Side-chain replacements in a nanobody against a replication initiation protein

Target, a gammaproteobacterial replication initiation protein or one domain of it: MRLYESLAQFKSSGLWVTTHAWLNDRFVLPESLQKNLAELKRYFLDPALKQINEKTPLLAKYSIDDSGKFLFSIIDKQNPV

Starting nanobody: QVQLQESGGGLVQPGGSLRLSCAASGSISSINLMGWYRQTPGNQRELVATILNNRPGYYADSLKGRFTISRENAENTVYLQMNSLKPEDTAIYYCKYVELIYYDHNDHYWGQGTQVTVSS

Computed backbone of the complex, before any changes:
């Protein structure tokens, strides 16, 4: 639910760039996820995006760049470009 | 297979402008993310700007509105217009292409880089 709200805010540009620290704070993540990127992906991001992509009009993916920023790309199935 | 060709780098005086181009060719998807990173010696590549197709772009906060990323509708070429250049902008600028179709493949591509030098 809450990750969906963040993604939905950026439908127009299709881009949301954020950080691990921002995600930890916004979603009040457990300490194990806050300190471990692999666990953040496995137990938070990937399951949440799977649900969002299956159950909403959004198609979202992410990548992590060399500086550790999360680049989310978002396509609205009702308004693809 | 995607190939990227960058151009437009060079030497410019402080306050000047440059426009970088990156042409993508090969098996280009209809939905893709293109953008620019820059790198100085001893540091990681940092995101400068990125754009999903021809939608409004994202820019790193450190640019303070001096750079604009754009993309022509019919072209697989992205441009980075760099204005009010400062010596701190001196770096190798790399084009990056990310295909958004497949999760389980690492479908990203880097250009070879183009040098931008801002110096009197």
């Amino acid at each position: 639910m809450r990750l969906y709200e963040s993604l939905a805010q950026f439908k127009s540009s299709g881009l949301w760039v954020t950080t691990h620290a921002w995600l930890n704070d916004r979603f009040v993540l457990p300490e194990s996820l806050q300190k471990n990127l692999a666990e953040l992906k496995r137990y938070f991001l990937d399951p949440a995006l799977k649900q969002i992509n299956e159950k909403t009009p959004l198609l979202a993916k992410y990548s992590i760049d060399d500086s550790g920023k999360f680049l989310f790309s978002i396509i609205d199935k009702q308004n693809p470009v | 297979q995607v190939q990227l060709q960058e151009s437009g780098g060079g030497l410019v005086q402080p306050g000047g402008s440059l426009r970088l181009s990156c042409a993508a060719s090969g098996s280009i998807s209809s939905i893709n993310l293109m953008g620019w990173y820059r790198q100085t010696p001893g540091n990681q590549r940092e995101l400068v700007a990125t754009i999903l197709n021809n939608r409004p772009g994202y820019y790193a906060d450190s640019l303070k509105g001096r750079f604009t990323i754009s993309r022509e509708n019919a072209e697989n070429t992205v441009y980075l217009q760099m204005n009010s250049l400062k010596p701190e902008d001196t770096a190798i600028y790399y084009c990056k292409y990310v295909e958004l179709i497949y999760y389980d493949h690492n479908d990203h591509y880097w250009g070879q880089g183009t040098q931008v030098t801002v110096s009197s």

The site is mostly a face of strands, where the target's greasy Leu15, Val17, Leu71 and Ile75 lie among its polar Lys61, Ser63, Asp65 and Ser73. The nanobody meets it with its framework and all three CDR loops. Numbering runs sequentially along each chain, and replacements are always in the binder. All structures and changes in binding here are computed, not measured. The baseline is the best design so far.

1. Problem: Would Leu52Ser, Arg55Ile, Pro56Lys and Leu100Tyr be expected to raise or lower binding? Solution: Lower it greatly, by prediction. In the baseline, CDR2's Leu52 rests on target Gly14, Leu15 and Ile75, Arg55 hydrogen-bonds to target backbone, and Pro56 touches target Ser13. CDR3's Leu100 lies against target Ser73. The variant has no reliable pose, and no single replacement can be blamed.

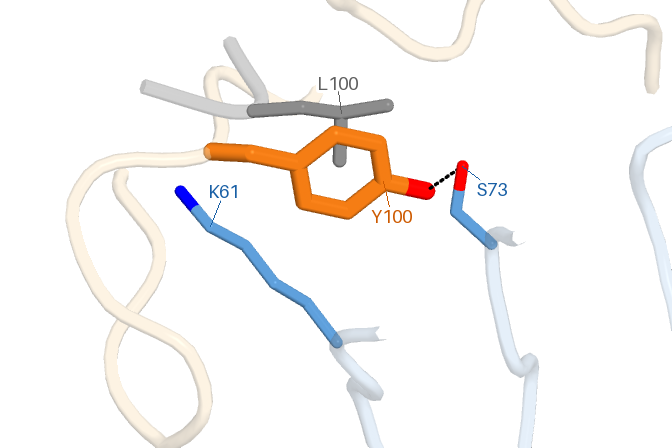
Leu100Tyr near target Lys61 and Ser73, with the old side chain gray, the new one orange and target residues blue. Throughout, dashed lines are the polar contacts of just the one model drawn; a bond that most other predictions lack is treated as absent in the text.

2. Problem: Is the Thr50Ala, Asn53Lys variant worth synthesizing for tighter predicted binding? Solution: Probably not; predicted binding looks unchanged. In CDR2, the smaller Ala50 loosens threonine's contact with target Leu15, while Lys53 keeps touching target Val81 and adds a hydrogen bond to its backbone. Loss and gain may cancel, and the baseline stays.

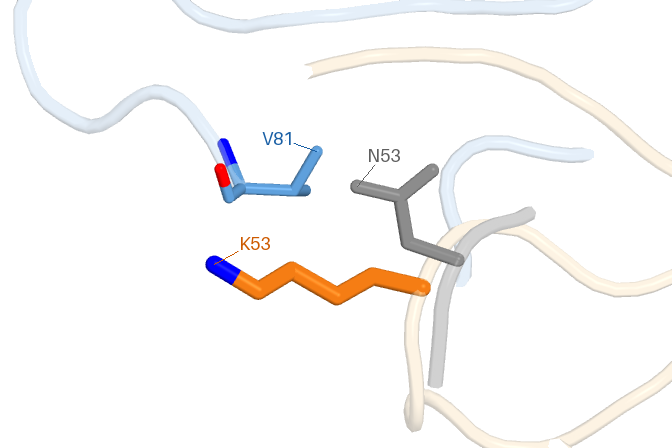
Asn53Lys beside target Val81.

3. Problem: How does the Ser30Asn, Leu33Pro, Tyr102Pro, Tyr103Gly variant compare with the baseline in computed affinity? Solution: It is predicted to fall short. Of these positions, only CDR1's Leu33 has a firm contact, with target Leu15. No dependable pose emerges; losing that greasy contact, or constraining the backbone with prolines, may be responsible.

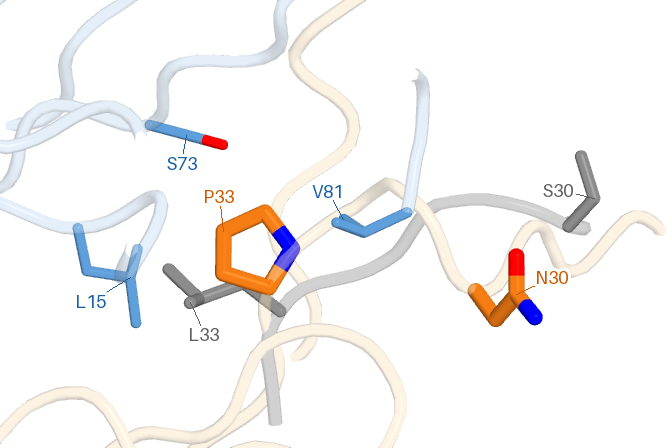
Leu33Pro and Ser30Asn with target Leu15, Ser73 and Val81.

4. Problem: Is Leu33Ala with Leu52Phe expected to strengthen or weaken binding? Solution: It is predicted to weaken it sharply, and the pose becomes uncertain. Both leucines lean on target Leu15. Alanine probably leaves a gap there, while a rigid ring may fit poorly beside target Gly14.

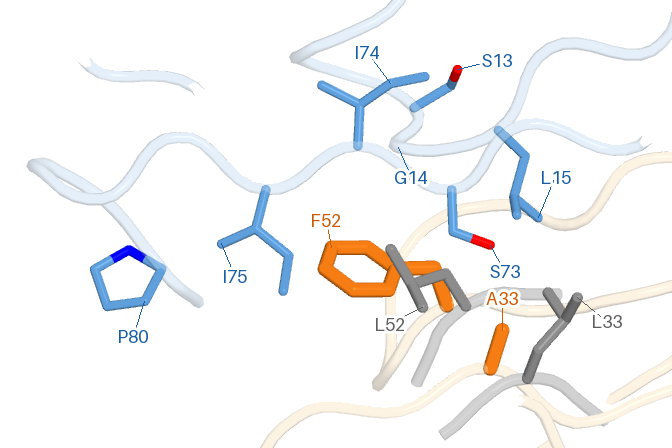
Leu52Phe and Leu33Ala around target Gly14, Leu15 and Ile75.

5. Problem: Is Leu52Val with Pro56Tyr worth making? Solution: No, it is predicted to bind worse, and it cannot be placed with confidence. Valine is greasy but may be too short to cover target Gly14, Leu15 and Ile75. Tyrosine removes the compact proline against target Ser13.

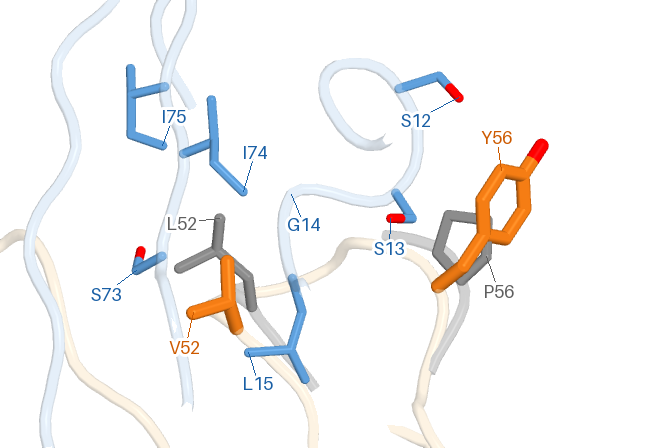
Leu52Val and Pro56Tyr near target Ser13, Leu15 and Ile75.

6. Problem: How does the Leu100Ile, Ile101Leu variant compare in modelled affinity? Solution: It is predicted to outperform the baseline, and replaces it. Position 100 keeps its backbone hydrogen bond to target Lys61 and moves its packing from target Ser73 to Ile75, plausibly a better partner for a hydrocarbon. Position 101 loses its own bond to that lysine and only grazes target Leu59 and Ile75. Binder Thr50 gains target Leu71, while binder Tyr37 leaves target Asp65.

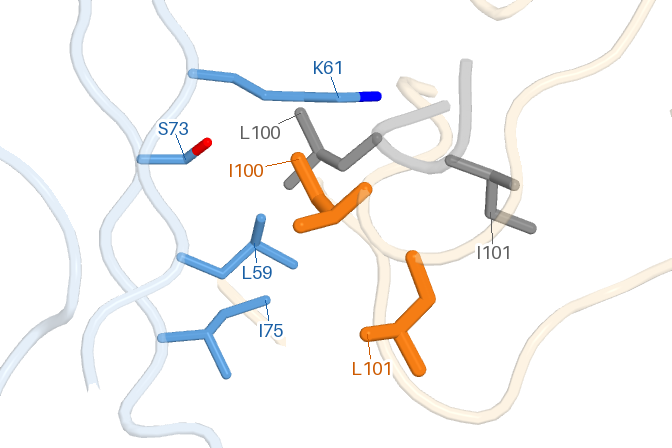
Leu100Ile and Ile101Leu with target Leu59, Lys61, Ser73 and Ile75.

7. Problem: Would Arg55Lys with Glu99Gln be expected to raise or lower binding? Solution: Lower it substantially, by prediction, with no settled pose. Arg55 hydrogen-bonds to the backbone of target Lys11 and Pro80, and CDR3's Glu99 bonds through its backbone to target Lys61. Both replacements are conservative, and the contacts do not readily explain so large a loss.

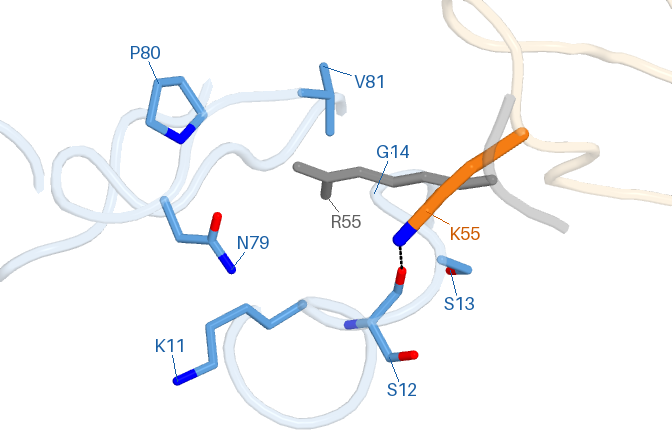
Arg55Lys near target Lys11, Ser13 and Pro80.

8. Problem: Does Leu52Tyr with Ile100Leu merit synthesis? Solution: No, it is expected to bind far worse, and its placement is unreliable. It reverses the isoleucine that lies on target Ile75 and puts a bulky ring where leucine meets target Gly14 and Leu15. As with phenylalanine, crowding is a possibility.

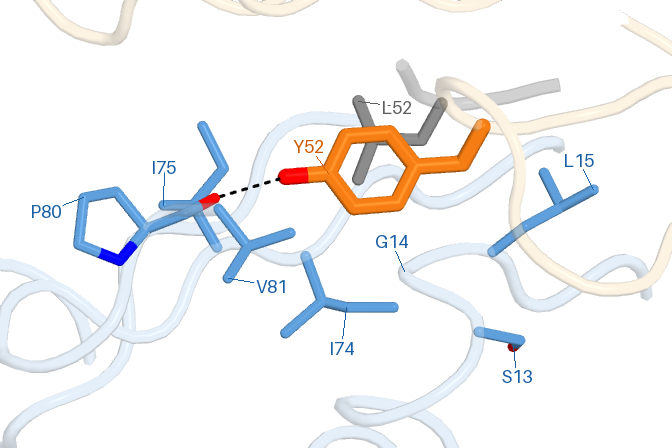
Leu52Tyr near target Gly14, Leu15 and Ile75.

9. Problem: Where does Ile31Tyr with Arg55Asn stand in computed affinity? Solution: Far below the baseline, by prediction, and without a trustworthy pose. CDR1's Ile31 nestles against target Ile75 and Pro80, where tyrosine may be too large. Asparagine is probably too short for arginine's hydrogen bonds, though their importance is unproven.

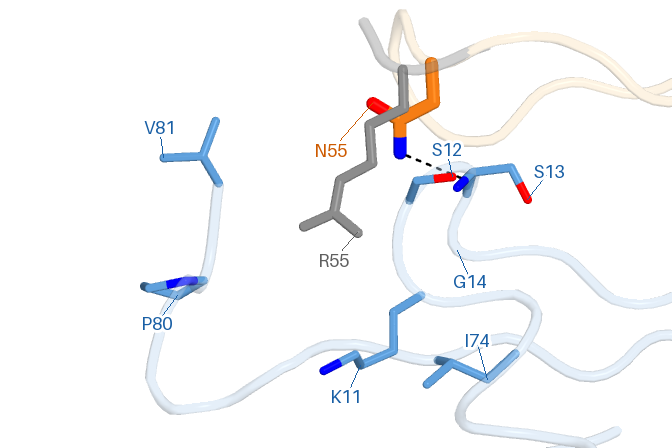
Arg55Asn near target Lys11, Ser13 and Pro80.

10. Problem: Are Arg55Gly, Pro56Val, Glu99Gln and Asp107Tyr expected to help or hurt binding? Solution: They are predicted to hurt it badly, and no clear pose forms. Glycine and valine may loosen the stretch of CDR2 resting on target Ser13. The CDR3 replacements also remove negative charges near target Lys61, so the cause is unresolved.

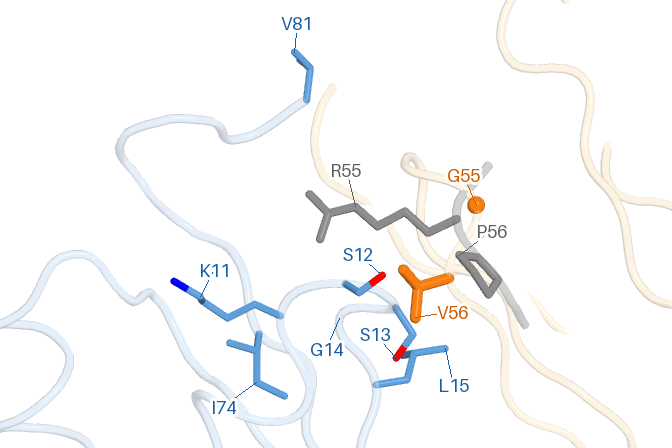
Arg55Gly and Pro56Val near target Lys11 and Ser13, with the variant laid onto the baseline pose.

11. Problem: Is the Ile51Pro, Ile100Leu, Leu101Ile, His108Tyr variant worth making? Solution: No, its predicted binding is much worse, with its position left uncertain. It undoes the swap of variant 6. Binder Ile51 and His108 only brush target Leu15 and Ser63, respectively, but proline lacks a backbone NH and could distort the base of CDR2.

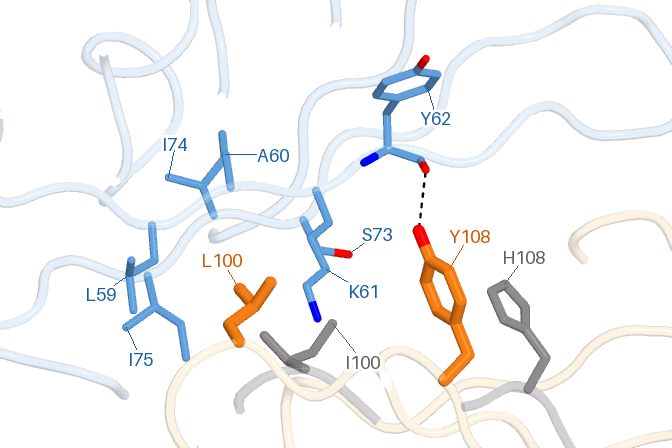
Ile100Leu and His108Tyr with target Lys61, Ser73 and Ile75.

12. Problem: How does the Ser30Arg, Leu52Met, Arg55Pro, Glu99Asn variant compare in modelled affinity? Solution: It is predicted to do better, and becomes the baseline. The pose shifts. Met52 keeps target Gly14 and Leu15 and also reaches Ser73, perhaps because it is long and flexible. Arg30 grazes target Val81, while Pro55 and Asn99 give up their predecessors' hydrogen bonds, so those are evidently dispensable here. Binder Tyr37 now hydrogen-bonds to target Asp65, and binder Leu101's backbone to target Lys61. The credit belongs to the set.

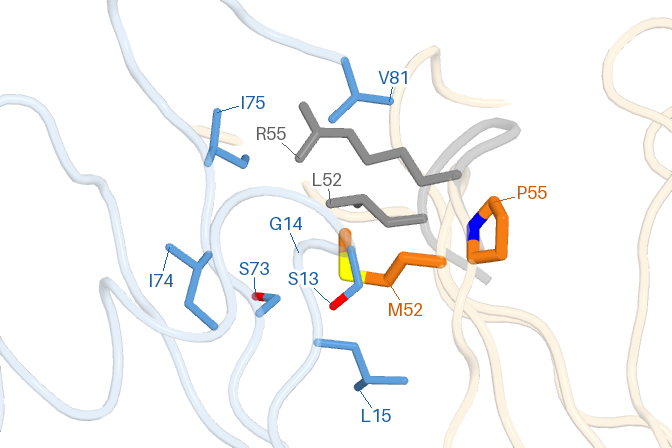
Leu52Met and Arg55Pro with target Ser13, Gly14, Leu15 and Ser73.

13. Problem: Would Ile31Leu with Tyr58Gly be expected to raise or lower binding? Solution: Lower it greatly, by prediction, leaving no convincing pose. CDR2's Tyr58 covers target Val17 and hydrogen-bonds to target Lys69, and glycine offers neither ring nor hydroxyl. Leucine's different branching may also disturb Ile31's fit against target Ile75 and Val81.

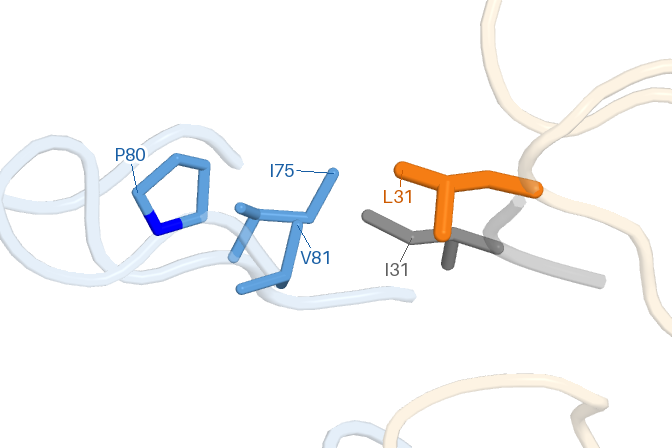
Ile31Leu near target Ile75, Pro80 and Val81.

14. Problem: Is Pro55Tyr with Pro56Gln worth synthesizing? Solution: No, it is predicted to bind far worse, and its pose is doubtful. Both prolines only skim target Ser13, so lost contacts explain little. Their rigidity may instead hold CDR2 in shape.

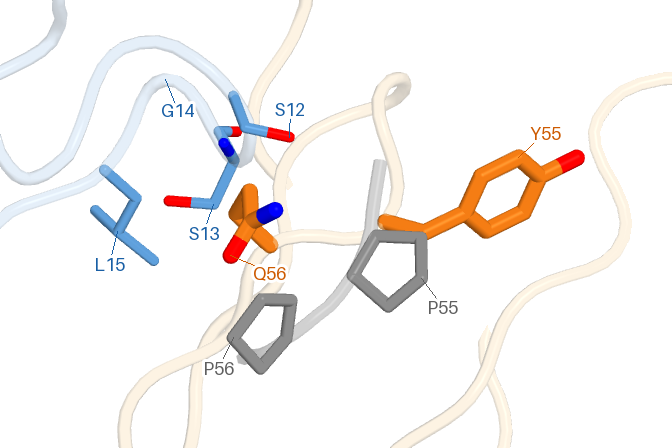
Pro56Gln and Pro55Tyr near target Ser13, with the variant laid onto the baseline pose.

15. Problem: How does the Leu33Arg, Met52Phe, Ile100Leu, Tyr102Gly variant compare in computed affinity? Solution: It is predicted to fall far short. Arg33 hydrogen-bonds to target Ser63 and Ser73, and the backbones of Leu100 and Gly102 bond to target Lys61. Yet positions 33 and 52 both leave target Leu15, position 102 leaves target Leu59 and Ile75, and framework Gln44 releases target Asp66. The new polar bonds apparently cannot repay the lost packing.

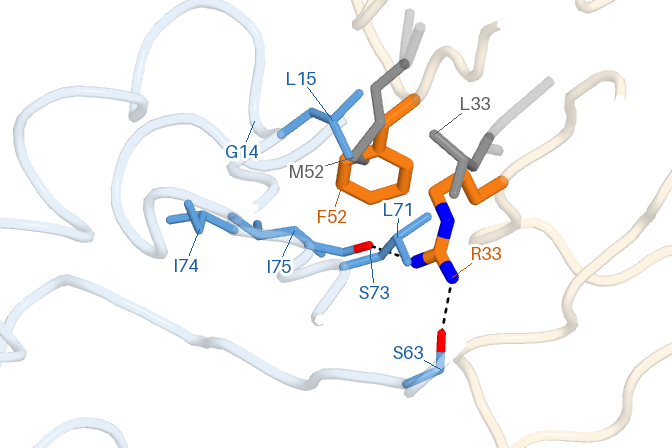
Met52Phe and Leu33Arg with target Leu15, Ser63, Leu71 and Ser73.

16. Problem: Is Asn99Gln with Tyr103Gly expected to strengthen or weaken binding? Solution: It is predicted to strengthen it, so both carry forward. Neither old residue holds the target steadily, and Gln99 does not either. Gly103 comes lightly against target Leu59, Lys61, Ser73 and Ile75, and neighboring binder Asp104 gains a salt bridge to that lysine. Glycine may let CDR3 settle closer, although the replacements are not tested separately. Binder Leu33 also gains target Leu71, while binder Leu101 loses its backbone bond.

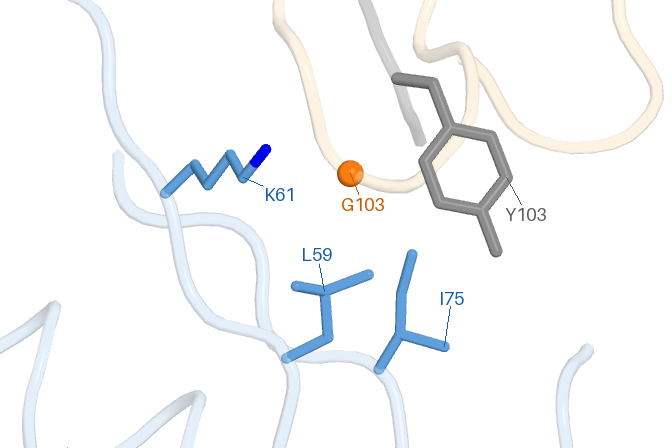
Tyr103Gly near target Leu59, Lys61 and Ile75, with the old binder laid onto the new pose.

17. Problem: Does the Asn53Trp, Tyr58Val, Ile100Ala, His105Ser variant merit synthesis? Solution: No, it is expected to bind far worse, and lacks a credible pose. CDR3's His105 lies on target Tyr62, Ser63 and Ser73 and hydrogen-bonds to both serines, a span serine probably cannot cover. The variant also removes the ring over target Val17, adds bulk beside target Val81 and trims a light contact with target Ile75.

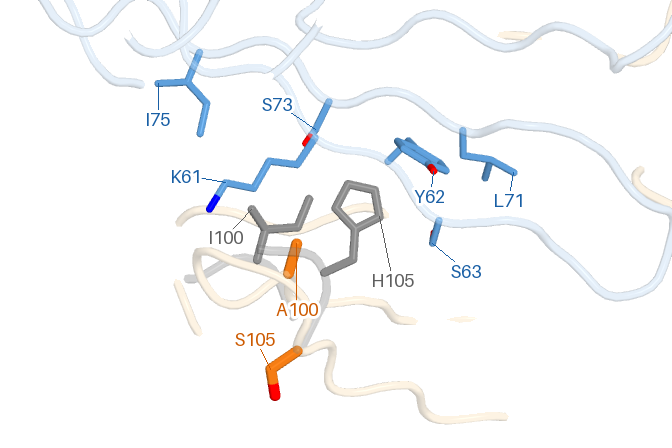
His105Ser and Ile100Ala near target Tyr62, Ser63, Ser73 and Ile75, with the variant laid onto the baseline pose.

Variant 16 is the best design, with a confidently modelled interface and far better predicted binding than the start. It carries Ser30Arg, Leu52Met, Arg55Pro, Glu99Gln, Leu100Ile, Ile101Leu and Tyr103Gly.

Final nanobody: QVQLQESGGGLVQPGGSLRLSCAASGSISRINLMGWYRQTPGNQRELVATIMNNPPGYYADSLKGRFTISRENAENTVYLQMNSLKPEDTAIYYCKYVQILYGDHNDHYWGQGTQVTVSS

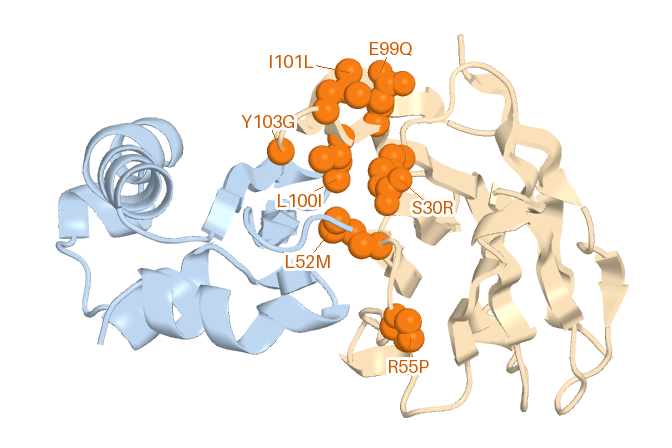
The final complex, with the target pale blue, the binder pale orange and side chains that differ from the start as orange spheres.

What does this target want? The predictions favor aliphatic cover for its greasy patch: binder Leu33 and Met52 on target Leu15, and binder Ile31 on target Ile75. They also favor the ring of binder Tyr58 over target Val17, and a compact Pro56 beside target Ser13. The polar residues suit matched partners: binder Asp104 for target Lys61, His105 for target Ser63 and Ser73, Tyr37 for target Asp65, and Arg45 for target Asp66. In CDR3, the favored design combines Ile100, Leu101 and Gly103.

The predictions disfavor rings or short side chains at binder position 52, removing Pro56, shrinking Tyr58, and trading Leu33's packing for hydrogen bonds. Because every variant combines replacements, each preference remains an inference.